Engineer: The target is peptide methionine sulfoxide reductase MsrB, with the sequence MAEYRKNPDSLSTLSPEQYRVTQQDGTERPFANEYWDNKEPGIYVDVVSGEPLFASVDKFDSGSGWPSFTKPLVTDNIVENRDMSHGMIRTEVRSAGGNSHLGHLFPDGPVDAGGMRYCINSASLRFIHRDELEQAGYGAYSTLFDD

The starting minibinder is SKEEKERRDAKRSKILIRFLERLIKMMKRQGNDMTEAEKMFEAAKKAPPEEKFEMLEDILAMLSI

Structure prediction before any mutation:
Amino acid sequence: MAEYRKNPDSLSTLSPEQYRVTQQDGTERPFANEYWDNKEPGIYVDVVSGEPLFASVDKFDSGSGWPSFTKPLVTDNIVENRDMSHGMIRTEVRSAGGNSHLGHLFPDGPVDAGGMRYCINSASLRFIHRDELEQAGYGAYSTLFDD
Amino acid sequence: SKEEKERRDAKRSKILIRFLERLIKMMKRQGNDMTEAEKMFEAAKKAPPEEKFEMLEDILAMLSI
Repeated sequence: MAEYRKNPDSLSTLSPEQYRVTQQDGTERPFANEYWDNKEPGIYVDVVSGEPLFASVDKFDSGSGWPSFTKPLVTDNIVENRDMSHGMIRTEVRSAGGNSHLGHLFPDGPVDAGGMRYCINSASLRFIHRDELEQAGYGAYSTLFDD
Repeated sequence: SKEEKERRDAKRSKILIRFLERLIKMMKRQGNDMTEAEKMFEAAKKAPPEEKFEMLEDILAMLSI
């Protein structure tokens, strides 16, 4: 299996916003982030490690202004932590290999899809369109988009 | 244009009101003190259209840290 990790080269190429979000636990503004309204078919990988995290087939319009997903593409690539910072009780989600802050998990998602909402910062993600999966090294996920 | 922005903000305000109503309720169930957020939310719902979207975004910023 592919092994994903954080490395210095990946960190050095991050934009200030990507670094702030993934490394410093920042949160993007709603409706002003790259993927909140992306409807294209593909997968979302960790901008730091490249590990696959979410797929477009699990993306839904939550109304929050951030990308929202009903479940991870690869469960083992997501780590959940109890977050009690800032006087709130929330569940943080991070990537396992990259250890990037991704966002938070809420139990207010669509009931027919399991009731969960992964609320994810776009700055933690890189989108790979279904037509680019093979050449980008993610060919294993091409069957998600078979007609 | 500023007309497109105003129309977009009004549409987004309606969506945010529904979302925040559910979010605040859920966070209360998780044990959070949402008194300040509820006061801000009720004020935002009653605000003039030109102020409403920014007020709703401020609540999201407070909650999403």

Analyst: All structures and outcomes here are computed predictions, plausible but unverified by measurement.

Engineer: If I introduce Leu16Met in the binder's first helix, does binding go down?

Analyst: No, predicted binding goes up, and this becomes the working design. Both side chains rest against target Phe31, but flexible methionine may fit the ring more comfortably. Farther away, binder Ile65 gains contacts with target Ile120 and Asn121.

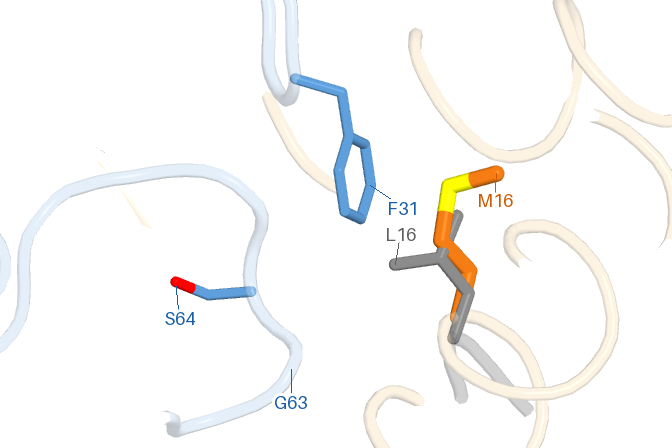
Leu16Met is shown near target Phe31, Gly63 and Ser64, with the old side chain gray, the new one orange and target residues blue. Only one of the repeated predictions is pictured each time, with dashes for its possible hydrogen bonds; the discussion ignores those that don't recur across predictions.

Engineer: Does Met16Arg + Leu60Phe + Leu63Val compromise binding relative to the working design?

Analyst: Yes, severely, in the prediction. Met16 normally touches target Phe31, while third-helix Leu60 meets target Pro30 and Trp66, and Leu63 meets target Met88 and Arg90. The variant cannot be placed reliably, so its contacts are unknown and no single substitution takes the blame.

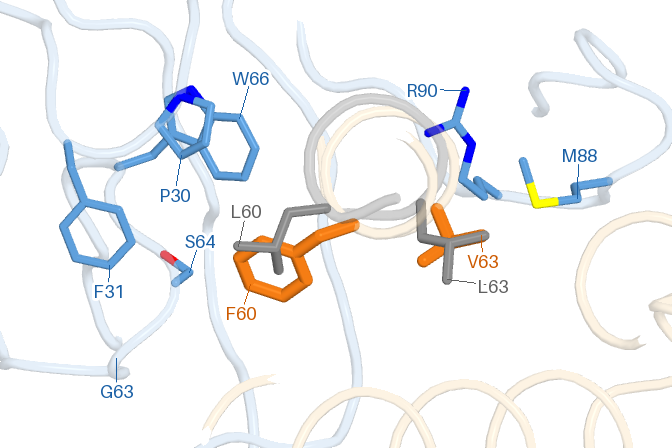
Leu60Phe and Leu63Val appear with target Pro30, Phe31, Trp66, Met88 and Arg90.

Engineer: True or false: Leu60Phe alone changes binding very little.

Analyst: False; modelled binding deteriorates. Phenylalanine keeps leucine's contacts with target Pro30 and Trp66 and adds target Ser64. However, binder Glu57 loses target Pro30, and binder Ile65 loses target Thr27 and Cys119. The larger ring may disturb how the third helix sits.

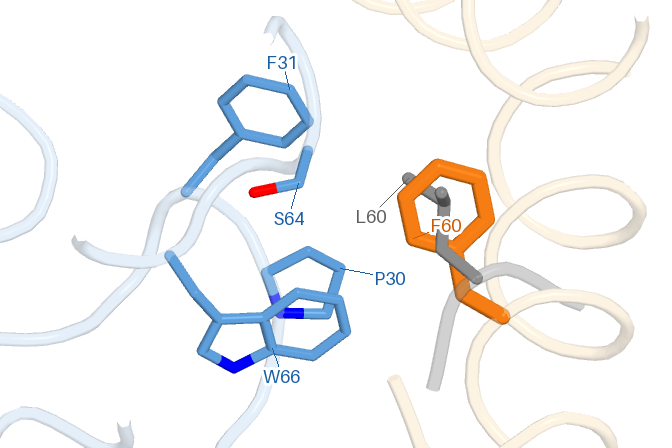
Leu60Phe is shown among target Pro30, Phe31, Ser64 and Trp66.

Engineer: After Met16Phe, does binding to the target fall?

Analyst: Yes, it is predicted to fall sharply. Methionine touches target Phe31, and phenylalanine reaches Pro30 as well. Yet despite some new contacts elsewhere, binder Ile65 leaves target Thr27, Cys119 and Ile120. A rigid ring here probably shifts the binder, so Met16 stays.

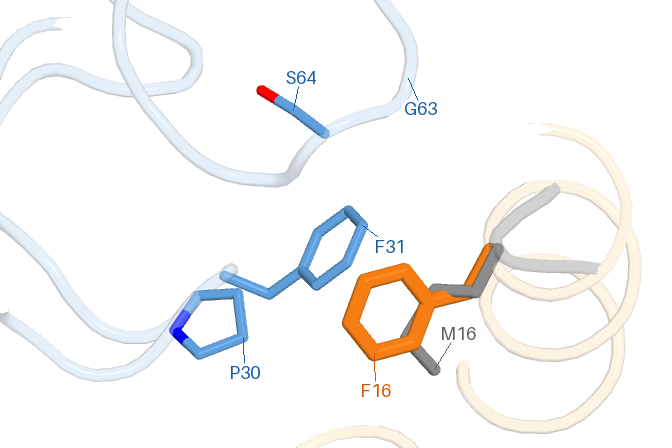
Met16Phe appears beside target Pro30, Phe31, Gly63 and Ser64.

Engineer: Is the Arg12Val + Asn32Trp + Glu54Met variant worse at binding than the working design?

Analyst: Yes, it is computed to be far worse. In the working design, first-helix Arg12 lies against target Phe31 and Trp36, loop residue Asn32 hydrogen-bonds to the backbone of target Ile89, and third-helix Glu54 grazes target Arg29. Tryptophan might disrupt that loop bond, but without a dependable bound structure, this is a guess.

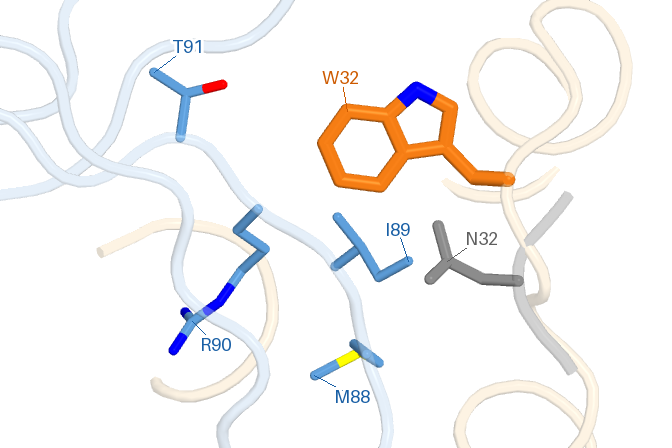
Asn32Trp is shown with target Met88, Ile89, Arg90 and Thr91.

Engineer: Is Glu57Val + Ala61Met, both in the third helix, a stronger binder?

Analyst: Yes, it is predicted to be stronger, and both substitutions carry forward. Valine keeps glutamate's contact with target Pro30, while the salt bridge to target Arg29 passes to binder Glu54. Alanine reaches only target Trp66, whereas methionine also covers Thr27, Arg29 and Pro30. Broader packing plausibly helps, though neither substitution is tested alone.

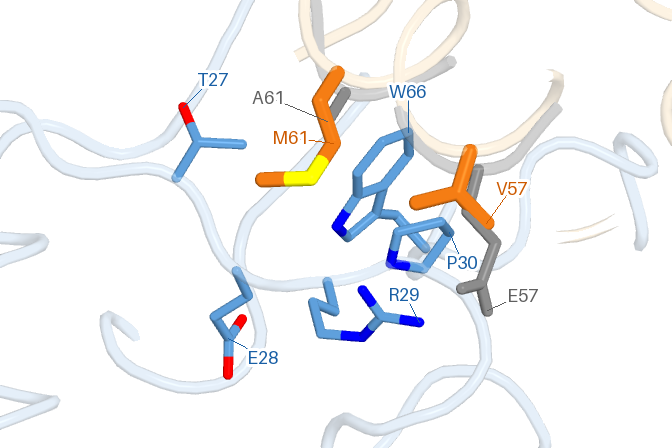
Glu57Val and Ala61Met appear with target Thr27, Arg29, Pro30 and Trp66.

Engineer: If I introduce Gln30Met + Leu63Tyr, does binding drop?

Analyst: No, predicted binding holds steady, and the working design stays. At first-helix position 30, either residue touches target Pro107. Tyrosine keeps leucine's contact with target Met88 but loses the backbone hydrogen bond to target Arg90, with no evident net cost.

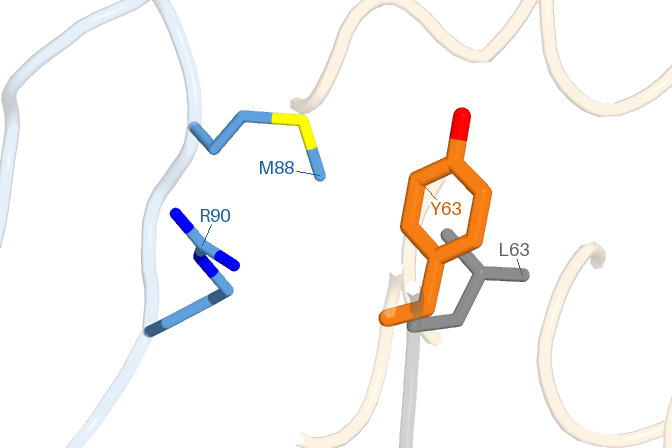
Leu63Tyr is shown beside target Met88 and Arg90.

Engineer: Does Val57Leu + Met62Tyr + Ile65Leu compromise binding?

Analyst: Yes, the modelled loss is large. Binder position 57 still meets target Pro30, and third-helix position 62 hardly engages either way. Terminal Ile65, however, nestles among target Thr27, Trp66, Cys119, Ile120 and Asn121, with a backbone hydrogen bond to His104, while leucine retains only Trp66. Its different branching may fit poorly, although the other substitutions could contribute.

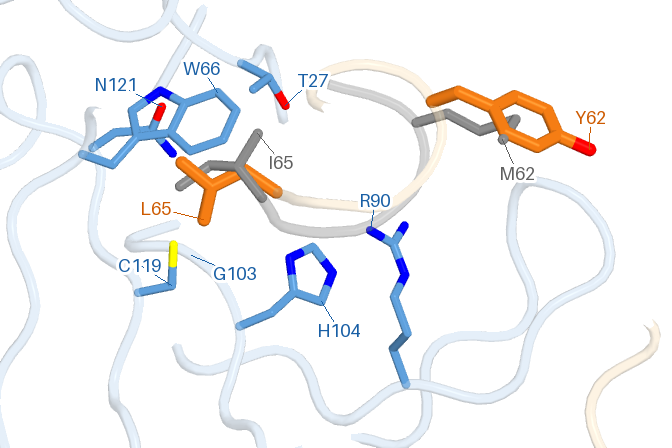
Ile65Leu and Met62Tyr appear with target Thr27, Trp66, Arg90, His104 and Cys119.

Engineer: True or false: Met26Asn + Glu54Trp + Met61Trp makes little difference.

Analyst: False; predicted binding deteriorates greatly. First-helix Met26 spans target Phe106, Pro107 and Asp108, whereas the shorter, polar asparagine only brushes Asp108. Trp54 cannot form the salt bridge to target Arg29, and Trp61 loses methionine's contacts with target Thr27 and Trp66. Any of these losses could matter.

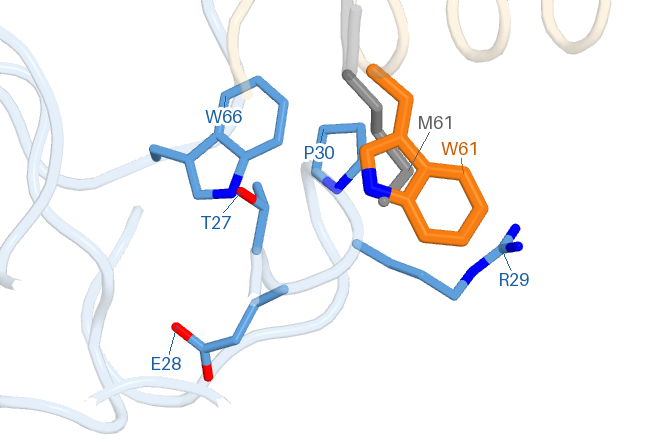
Met61Trp is shown near target Thr27, Arg29, Pro30 and Trp66.

Engineer: After Arg12Leu, does binding go down?

Analyst: No, it stays level in the prediction, so the working design is unchanged. Leucine keeps arginine's contact with target Phe31 but not Trp36, and binder Arg8 gains a hydrogen bond to the Phe31 backbone. Position 12 apparently does not need a positive charge.

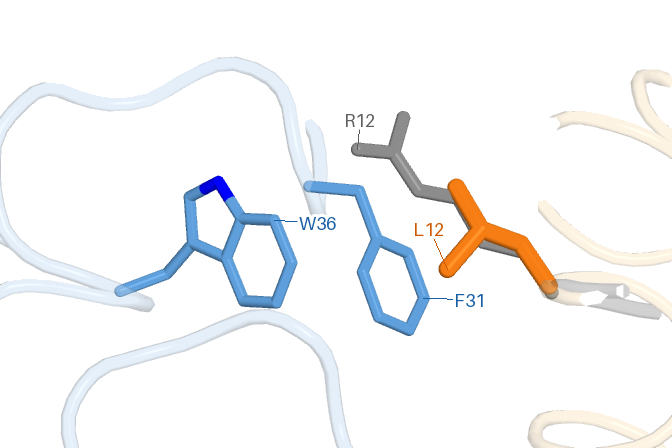
Arg12Leu appears beside target Phe31 and Trp36.

Engineer: Is Arg12Val + Phe19Tyr worse than the working design?

Analyst: No, its computed binding is about equivalent, and it is not adopted. Valine also keeps target Phe31 and loses Trp36. In the first helix, Tyr19 preserves phenylalanine's contacts with target Gly63, Ser64 and Arg117, adding a hydrogen bond to Arg117. That gain may be offset, since binder Ser64 loses its own bond to that arginine and binder Arg22 brings a like charge close.

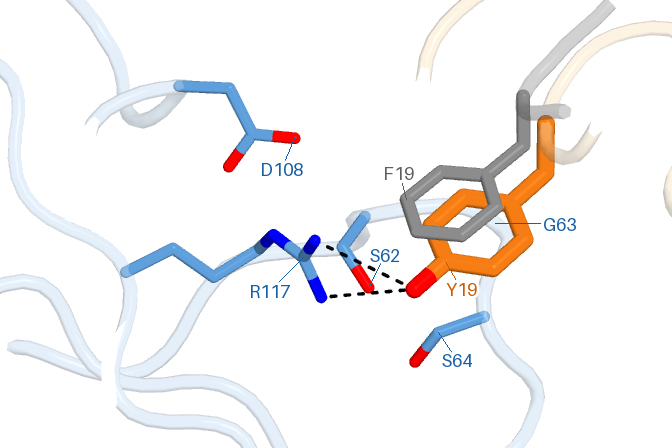
Phe19Tyr is shown with target Gly63, Ser64, Asp108 and Arg117.

Engineer: Is the Leu23Met + Gln30Asn + Ser64Val variant a stronger binder?

Analyst: No, it is expected to be weaker. First-helix position 23 still touches target Phe106, but the shorter Asn30 largely withdraws from target Pro107. In the third helix, Val64 keeps target Trp66 and adds Cys119, while giving up serine's hydrogen bond to target Arg117. Neutral variants lose that bond too, so the contacts do not clearly explain the decline.

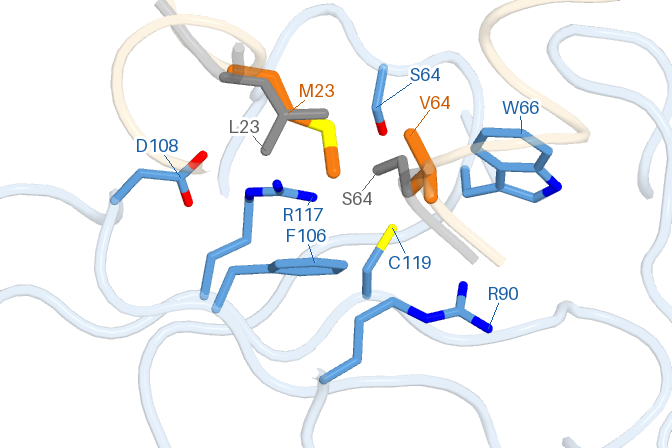
Ser64Val and Leu23Met appear with target Trp66, Phe106, Arg117 and Cys119.

Engineer: If I introduce Met61Phe + Leu63Trp, does binding go down?

Analyst: Yes, predicted binding drops. Phe61 trades methionine's contact with target Trp66 for Glu28. Trp63 stays against target Met88 but loses the backbone hydrogen bond to Arg90. Two bulky rings may be hard to seat together, though their effects cannot be separated.

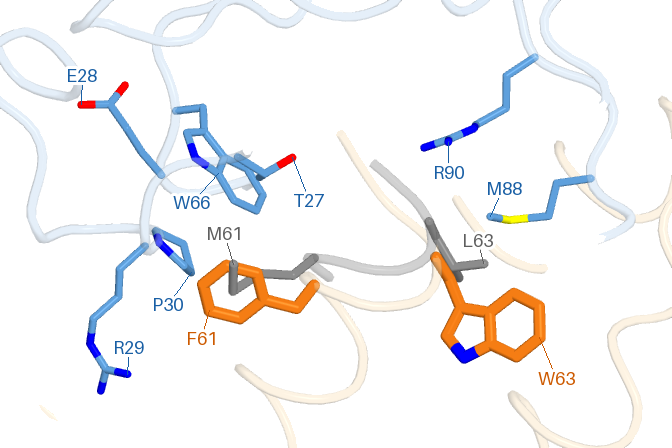
Met61Phe and Leu63Trp are shown with target Glu28, Trp66, Met88 and Arg90.

Engineer: Does Arg12Leu + Met61Tyr + Ile65Arg compromise binding?

Analyst: No, it is a predicted improvement, and all three join the working design. Leu12 keeps target Phe31. Tyr61 lies against target Thr27 and Glu28, giving up Arg29, Pro30 and Trp66. Arg65 keeps target Thr27 but leaves isoleucine's other partners, instead touching and hydrogen-bonding to target His86, with a backbone bond to target Arg90. Since Arg12Leu alone is neutral, the gain probably comes from the rearranged C-terminal end, where arginine offers both reach and polar groups.

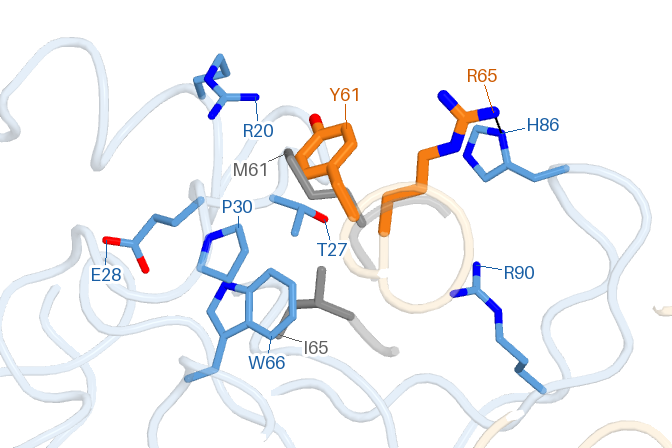
Ile65Arg and Met61Tyr appear with target Thr27, Glu28, Trp66, His86 and Arg90.

Engineer: True or false: Leu12Glu changes binding very little.

Analyst: False; modelled binding deteriorates sharply, so leucine stays. Both residues touch target Phe31, and the contacts alone do not explain the loss. Arginine, leucine and valine can all be tolerated here, which suggests that a negative charge is unwelcome beside this aromatic ring.

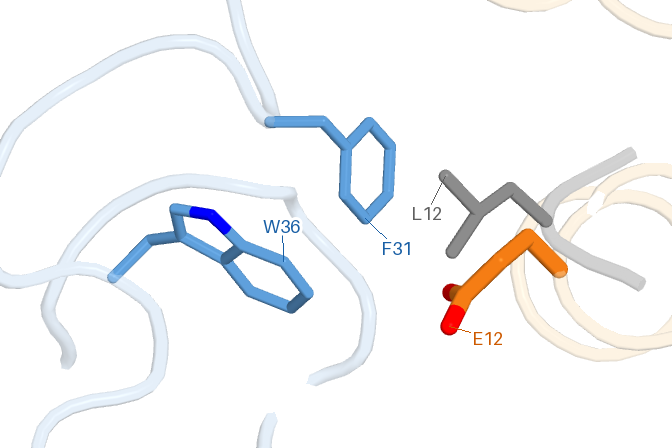
Leu12Glu is shown beside target Phe31 and Trp36.

Engineer: After Asn32Gln + Arg65Pro, does binding fall?

Analyst: Yes, it falls in the prediction. Gln32 preserves the hydrogen bond to the backbone of target Ile89. Pro65 settles against target Thr27, Trp66, Gly103 and Cys119, but arginine's bonds to target His86 and Arg90 disappear. Binder Met27 and Leu63 also lose Arg90, so a looser hold on that region may outweigh the new packing.

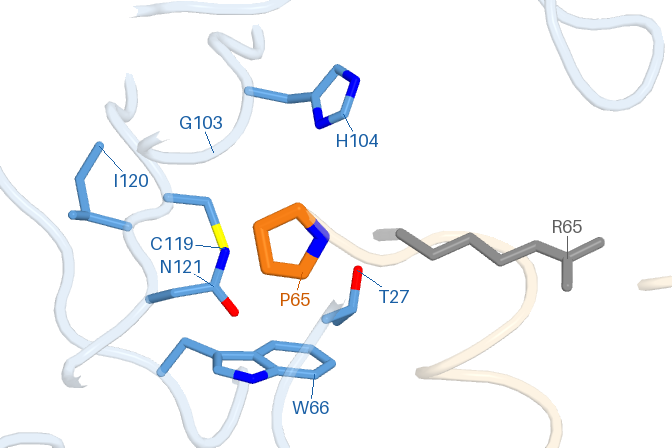
Arg65Pro appears near target Thr27, Trp66, Gly103 and Cys119, with the old binder laid onto the new pose.

Engineer: Is Leu23His + Ser64His worse at binding than the working design?

Analyst: No, it is predicted to be better, and both are kept. His23 retains leucine's contact with target Phe106 and adds hydrogen bonds to target Asp108 and Arg117. His64 loses serine's backbone bond to target Arg90 but extends its packing from target Trp66 to Phe106 and Cys119. Histidine's polar ring plausibly suits this mix of aromatic and charged residues, though the credit belongs to the pair.

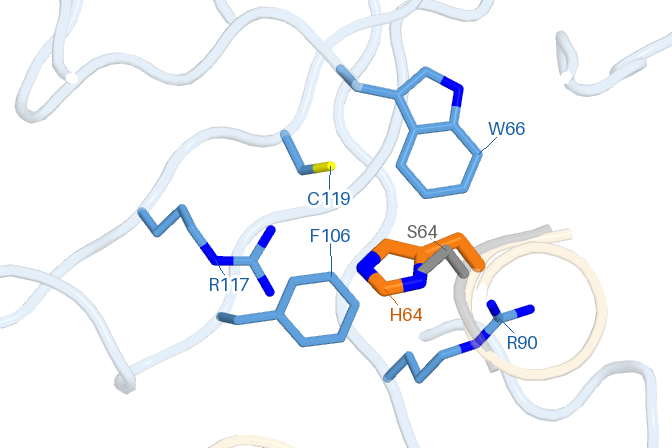
Ser64His is shown among target Trp66, Arg90, Phe106, Arg117 and Cys119.

Engineer: Which design is best overall?

Analyst: The one combining Arg12Leu + Leu16Met + Leu23His + Glu57Val + Ala61Tyr + Ser64His + Ile65Arg, which is predicted to bind far better than the start. Its sequence is SKEEKERRDAKLSKIMIRFLERHIKMMKRQGNDMTEAEKMFEAAKKAPPEEKFEMLVDILYMLHR

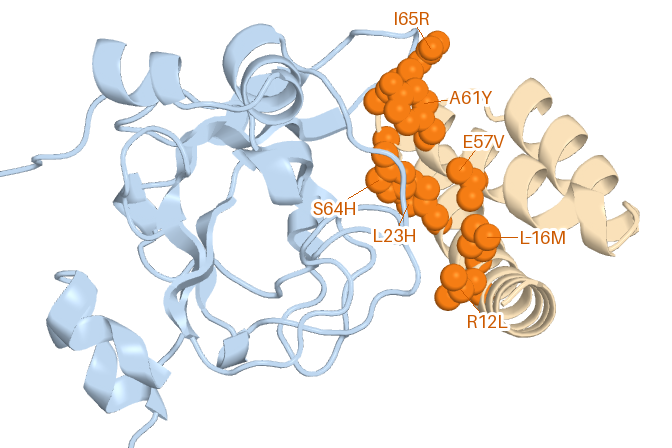
The whole final complex shows the target in pale blue and the binder in pale orange, with side chains that differ from the start as orange spheres.

Engineer: What does this target want from a binder?

Analyst: The predictions favor moderately sized nonpolar side chains around target Pro30, Phe31 and Trp66, supplied by binder Leu12, Met16, Val57 and Leu60. Around target Phe106, Asp108 and Arg117, they favor packing mixed with hydrogen bonding: an aromatic ring at binder position 19, methionine at 26, and histidines at 23 and 64.

Polar contacts complete the modelled interface, with binder Glu54 pairing with target Arg29, binder Asn32 bonding to target Ile89, and the binder's C-terminal backbone holding target Arg90. Binder Tyr61 and Arg65 are favored together, facing target Glu28 and His86 respectively.

The clearest things to avoid are glutamate at binder position 12 and phenylalanine at 16 or 60, even where the ring adds contacts. Tryptophan at 32, 54, 61 or 63 and leucine or proline at 65 also look unfavorable, though those predictions come only from combined substitutions.